Interviewer: What is the target?

Designer: It is a protein from Terrabacteria group bacteria containing an Activator of Hsp90 ATPase homologue 1/2-like C-terminal domain. The site spans helices, strands and loops, mixing aromatic and acidic side chains. Every structure and outcome here is computed from models of the complex, not measured.

Interviewer: The target sequence is: MTTKDPNITAAIDGEPVAATLDPAADGYTLTMERQLDHPVDLVWAMLTDPAQLERWSPIVPDRALDSTGPASSRENPDDEPVDVEVLEVSAPTLLVHRWGPHRLTWRLTEEGDGTRLRLEHWFAERAEAPSFGAGWHVCFGGLTAALAHQEVGRAVGPLAMDYGWEQLHTRYADLLGAPTHAG

The starting binder, a 68-residue minibinder, is: LKKRKGLPKTLAYWLRTPEERKIVRELLKLIKEAEKISEEYAEKVAKEFLKKFPEFADFYKDYKRQRR

What does Tyr63Trp do in the binder's fourth helix?

Designer: Predicted binding is about the same, so the starting design stays. Like tyrosine, tryptophan lies against the target's Pro158, Leu159 and Asp162 and hydrogen-bonds to Asp162. Both offer a ring and a hydrogen-bond donor, which may make them interchangeable here.

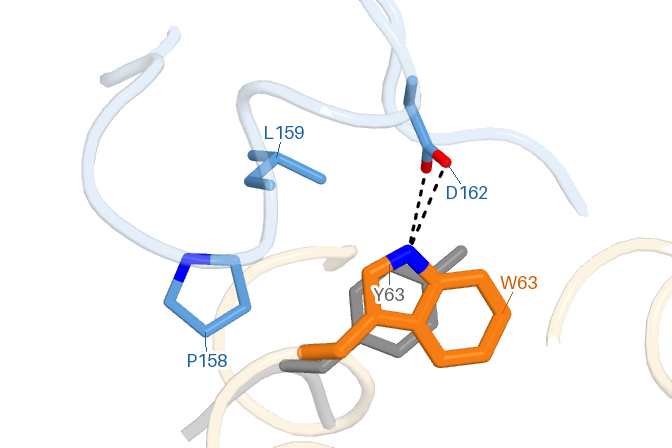
Tyr63Trp beside the target's Pro158, Leu159 and Asp162, with the old side chain gray, the new one orange and target residues blue. Each close-up shows one of several predicted models, with close polar atoms joined by dashes; only those that persist from model to model count as bonds in the text.

Interviewer: And Tyr63Trp together with Arg67Lys?

Designer: That design is predicted to bind worse. Arg67, in the same helix, touches the target's Thr3 and Leu159 and forms a salt bridge with Asp162, whereas lysine meets only Thr2. Since Tyr63Trp alone is neutral, the lost bridge is a plausible cause in this setting.

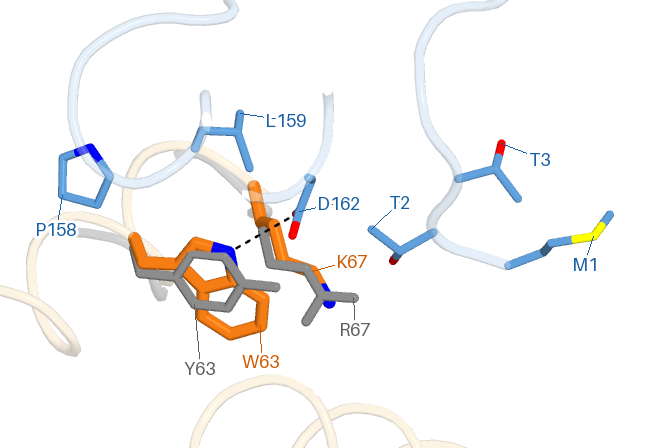
Tyr63Trp and Arg67Lys with the target's Thr2, Thr3, Pro158, Leu159 and Asp162.

Interviewer: What about Arg21Lys with Arg65Glu?

Designer: The predicted effect is negative. In the second helix, Arg21 rests against the target's Trp165, which lysine only grazes. In the fourth, Arg65 hydrogen-bonds to the target's Asn76 and pairs with Asp78, while glutamate finds no lasting contact and brings negative charge toward an acidic loop. Either mutation could be responsible.

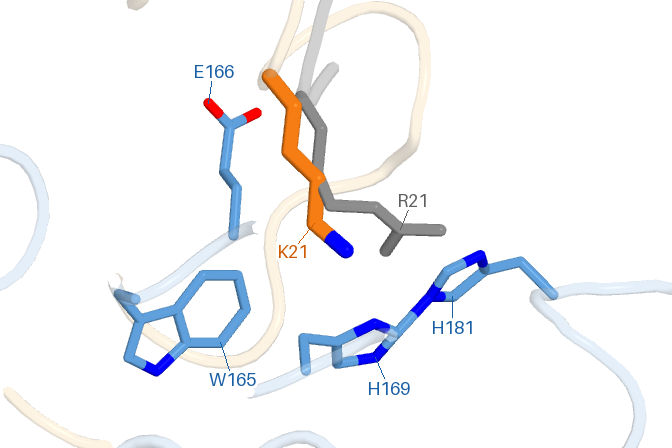
Arg21Lys near the target's Trp165, Glu166, His169 and His181.

Interviewer: How does Thr10Ser fare in the first helix?

Designer: It is expected to be a stronger binder and becomes the best design so far. Threonine simply leans on the target's Trp99. Serine keeps that contact and adds hydrogen bonds to Glu75 and the backbone of Gly157. Losing a methyl group probably lets the hydroxyl settle between them. The binder's neighboring Leu11 also trades some contacts for the target's Trp99 and His102.

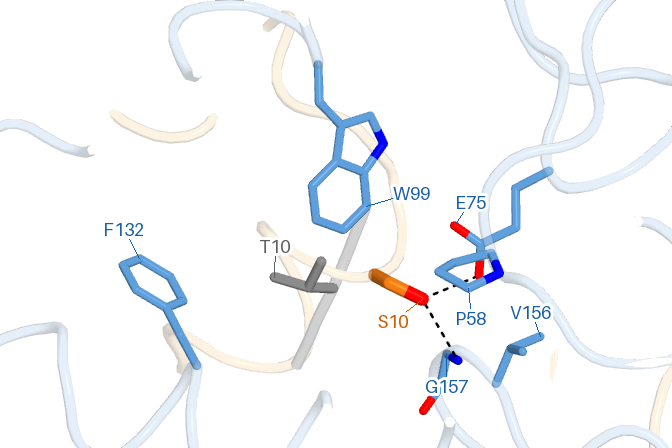
Thr10Ser among the target's Glu75, Trp99 and Gly157.

Interviewer: With Ser10 in place, what do Arg21Trp and Phe59Leu do?

Designer: The pair is predicted to bind far worse. In the best design so far, Arg21 forms a salt bridge with the target's Glu166. Tryptophan still touches Trp165 but cannot replace that charge. In the fourth helix, Leu59 meets the target's Pro158 as phenylalanine does, though with a smaller surface. The binder's Arg67 also loses its bridge to Asp162. The two mutations' effects cannot be separated.

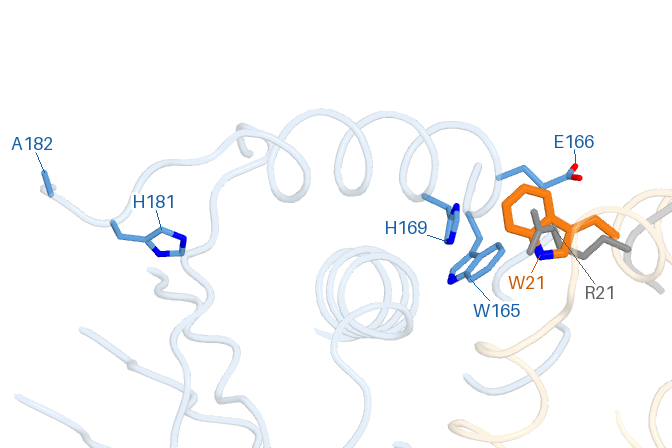
Arg21Trp near the target's Trp165, Glu166 and His169.

Interviewer: And Ser10Ile with Arg25Leu?

Designer: This is expected to be a much weaker binder. Isoleucine has no hydroxyl and touches only the target's Pro58, giving up serine's hydrogen bonds. In the second helix, Leu25 reaches the target's Met161 but sacrifices arginine's salt bridge with Glu166. Both mutations exchange polar bonds for hydrophobic contact, and either may be costly.

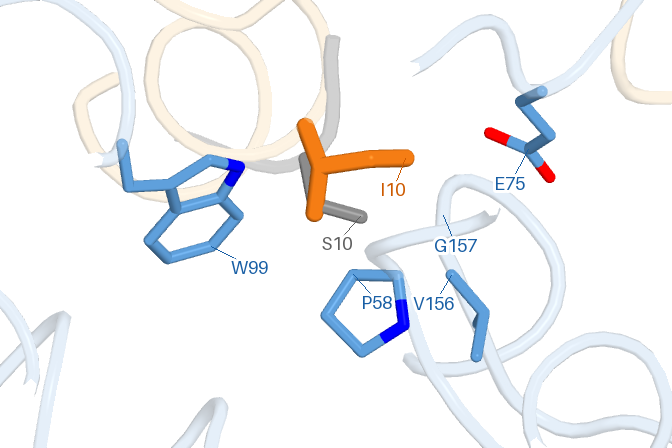
Ser10Ile among the target's Pro58, Glu75, Trp99 and Gly157.

Interviewer: What happens with Tyr63Phe?

Designer: It is predicted to bind worse. The ring still meets the target's Pro158, Leu159 and Asp162, but without the hydroxyl there is no hydrogen bond to Asp162. That suggests the donor matters, and fits tryptophan's ability to stand in for tyrosine.

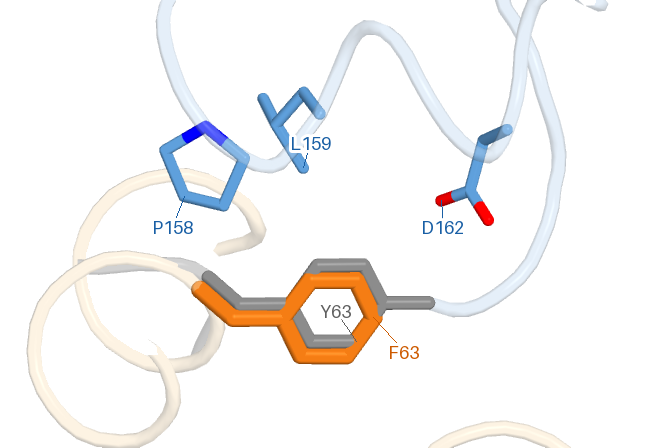
Tyr63Phe beside the target's Pro158, Leu159 and Asp162.

Interviewer: What about Tyr63Trp with Gln66Leu?

Designer: The predicted effect is positive, and both mutations join Ser10 in the best design so far. Trp63 preserves the bond to Asp162. One helical turn along, Leu66 gives up glutamine's hydrogen bond to the target's Asn76, keeps Val156 and Leu159, and adds Pro158. Leucine suits that nonpolar patch and may supply the gain, although it never appears without Trp63.

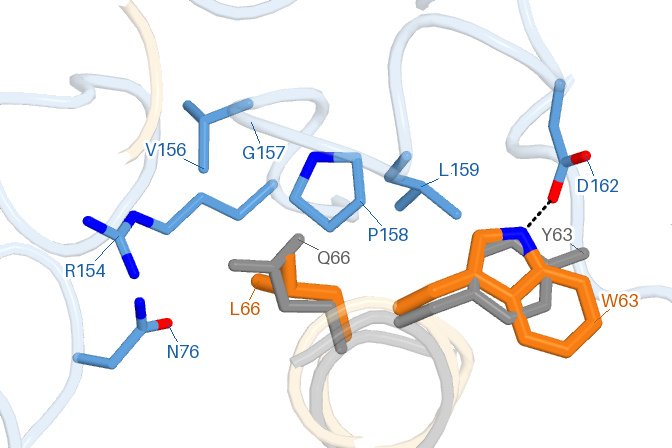
Gln66Leu and Tyr63Trp with the target's Asn76, Val156, Pro158, Leu159 and Asp162.

Interviewer: From there, what do Lys51Glu and Arg67Lys do?

Designer: Predicted binding is essentially unchanged, so neither is kept. Position 51, in the third helix, has no stable target contact with either charge. Lys67 exchanges arginine's contacts with Leu159 and Asp162 for the target's Thr3, so that salt bridge seems dispensable in this combination.

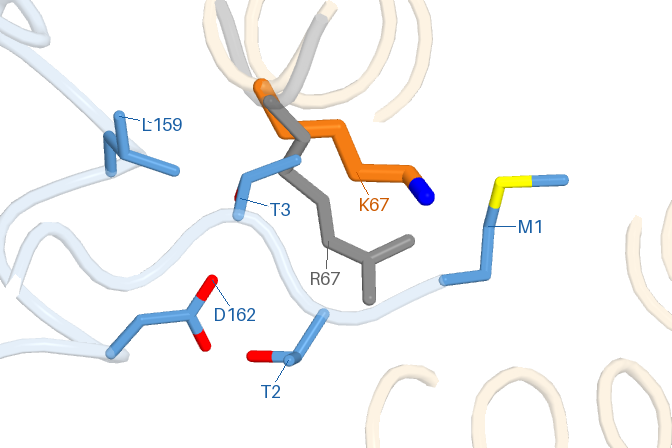
Arg67Lys near the target's Thr3, Leu159 and Asp162.

Interviewer: And Phe53His with Arg67Lys?

Designer: That is expected to be a weaker binder. Lys67 again lacks the bridge, only brushing the target's Thr2 and Leu159, and the binder's Trp63 loses some contact with Asp162. Loop position 53 stays off the interface with either side chain. Histidine might disturb the binder's own fold, but the contacts cannot establish that.

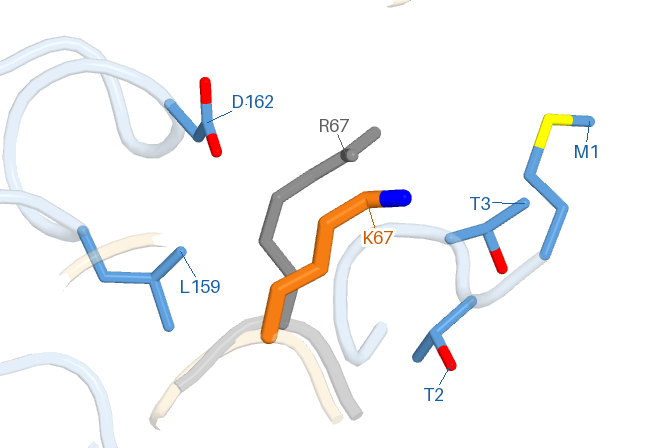
Arg67Lys near the target's Thr2, Leu159 and Asp162.

Interviewer: How does Arg21Ile fare alone?

Designer: It is predicted to bind much worse. Isoleucine keeps arginine's contact with the target's Trp165 and touches Glu166, but the binder shifts, and its Ser10 loses the backbone hydrogen bond to Glu75. Arginine's long reach and flat, charged tip may help hold the binder in position, which would fit the lysine and tryptophan designs too.

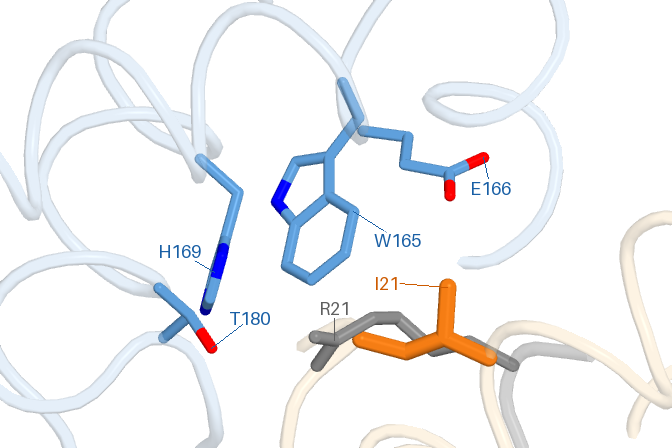
Arg21Ile near the target's Trp165, Glu166 and His169.

Interviewer: What about Trp63Ile?

Designer: The predicted effect is strongly negative. Isoleucine still touches the target's Pro158 and Leu159 but loses Asp162 entirely, and the binder's Lys32 loses its salt bridge to that aspartate as well. As with phenylalanine, hydrophobic contact alone appears insufficient, and here the ring is gone too.

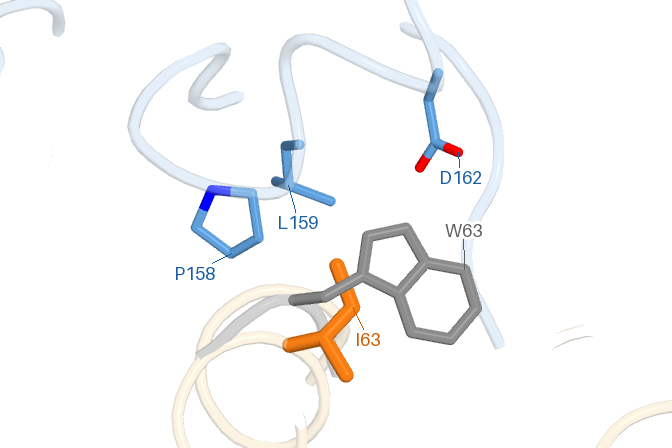
Trp63Ile beside the target's Pro158, Leu159 and Asp162.

Interviewer: And Arg16Leu with Arg67Lys?

Designer: This pair is predicted to bind better, and both are carried into the best design so far. The mutated residues' contacts don't explain it. Arg16, in a loop, only skims the target's Met161, leucine has no persistent partner, and Lys67 loses the Asp162 bridge. Elsewhere, the binder's Trp14 gains contact with the target's Trp136, Arg21 with Glu166, and Asp62 with Asn76. Other Arg67Lys designs show no gain, which hints at an indirect benefit from Leu16, but no design isolates it.

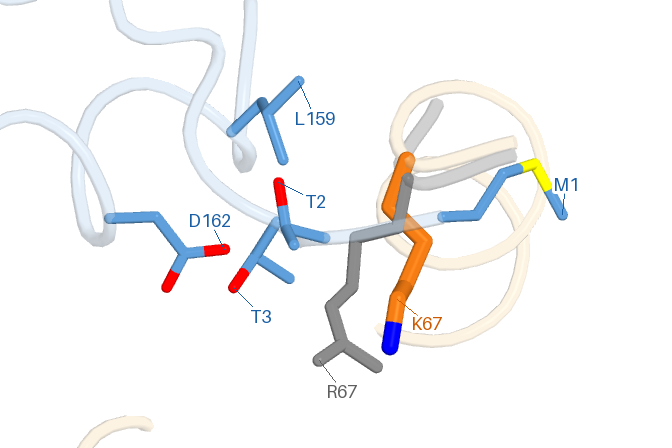
Arg67Lys with the target's Thr2, Leu159 and Asp162.

Interviewer: What does Lys67Thr do on that background?

Designer: The predicted effect is neutral, so lysine stays. Threonine touches the target's Thr3, where lysine only brushes Thr2 and Leu159. With the salt bridge already absent, there seems little to lose at this end of the helix.

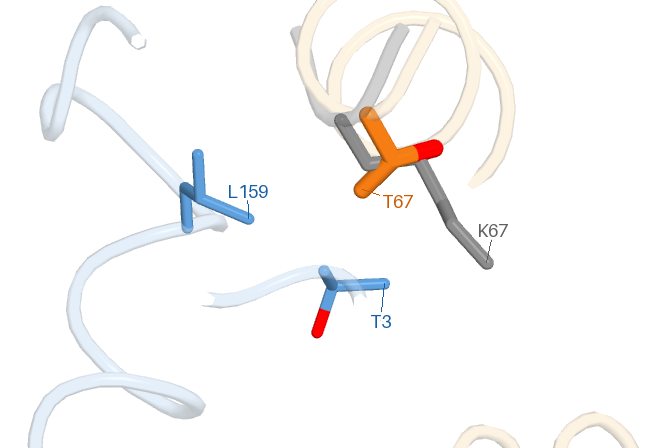
Lys67Thr near the target's Thr3 and Leu159.

Interviewer: And Ser10Phe with Glu35Lys?

Designer: It is expected to be a weaker binder. Phenylalanine spreads across the target's Pro58, Glu75, Val156, Gly157 and Pro158 and keeps the backbone bond to Glu75, but loses serine's other hydrogen bonds and its Trp99 contact. Position 35, in the second helix, makes no sustained contact either way. The missing hydroxyl is the likelier cause, though the charge reversal could contribute.

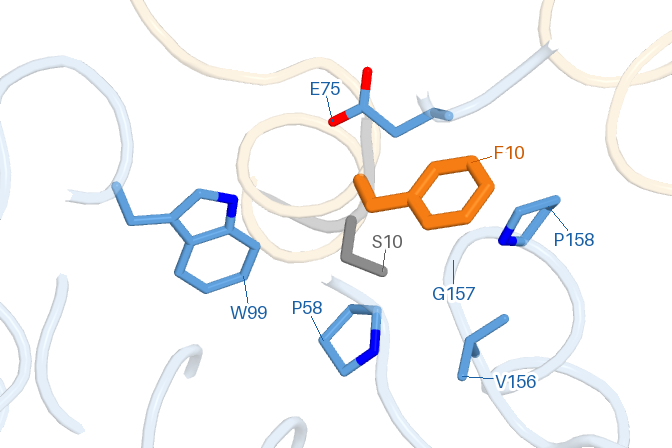
Ser10Phe among the target's Pro58, Glu75, Trp99, Val156, Gly157 and Pro158.

Interviewer: Which design is best overall?

Designer: The one carrying Thr10Ser, Arg16Leu, Tyr63Trp, Gln66Leu and Arg67Lys. It is predicted to bind far better than the start, with a confidently modeled interface.

Its sequence is: LKKRKGLPKSLAYWLLTPEERKIVRELLKLIKEAEKISEEYAEKVAKEFLKKFPEFADFYKDWKRLKR

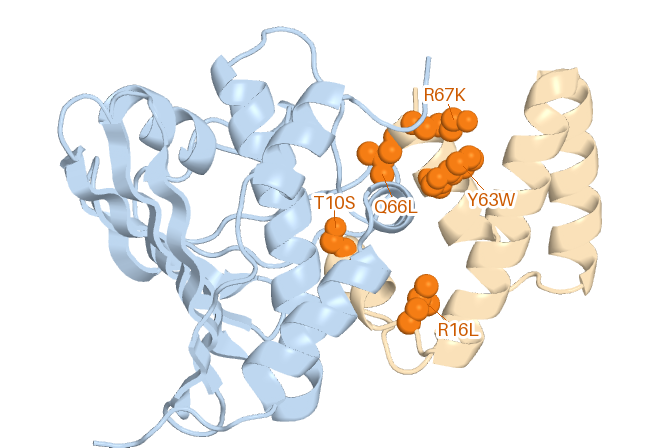
The whole final complex, with the target pale blue, the binder pale orange and side chains that differ from the start as orange spheres.

Interviewer: What does this target want from a binder?

Designer: In the first helix, the predictions favor a small hydroxyl side chain at position 10, bonding to the target's Glu75 and Gly157. Beside it, the binder's Leu11, Trp14 and Leu15 cover a hydrophobic surface around the target's Trp99 and Phe132, though no mutation probes them. In the fourth helix, the predictions favor an aromatic hydrogen-bond donor at 63, facing Asp162, and leucine at 66 alongside Trp63, against Val156, Pro158 and Leu159.

They also favor keeping arginine at 21, by the target's Trp165 and Glu166. Positive residues meet other target acids too: Arg25 pairs with Glu166, Lys32 with Asp162, Lys9 with Asp79, and Lys61 and Arg65 with Asp78. Position 67 is more forgiving, depending on its companions.

The predictions argue against replacing Arg21 or removing the donor at 63. On the evidence of paired mutations, they also disfavor bulky hydrophobic residues at 10, losing the charge at 25, and placing an acid at 65.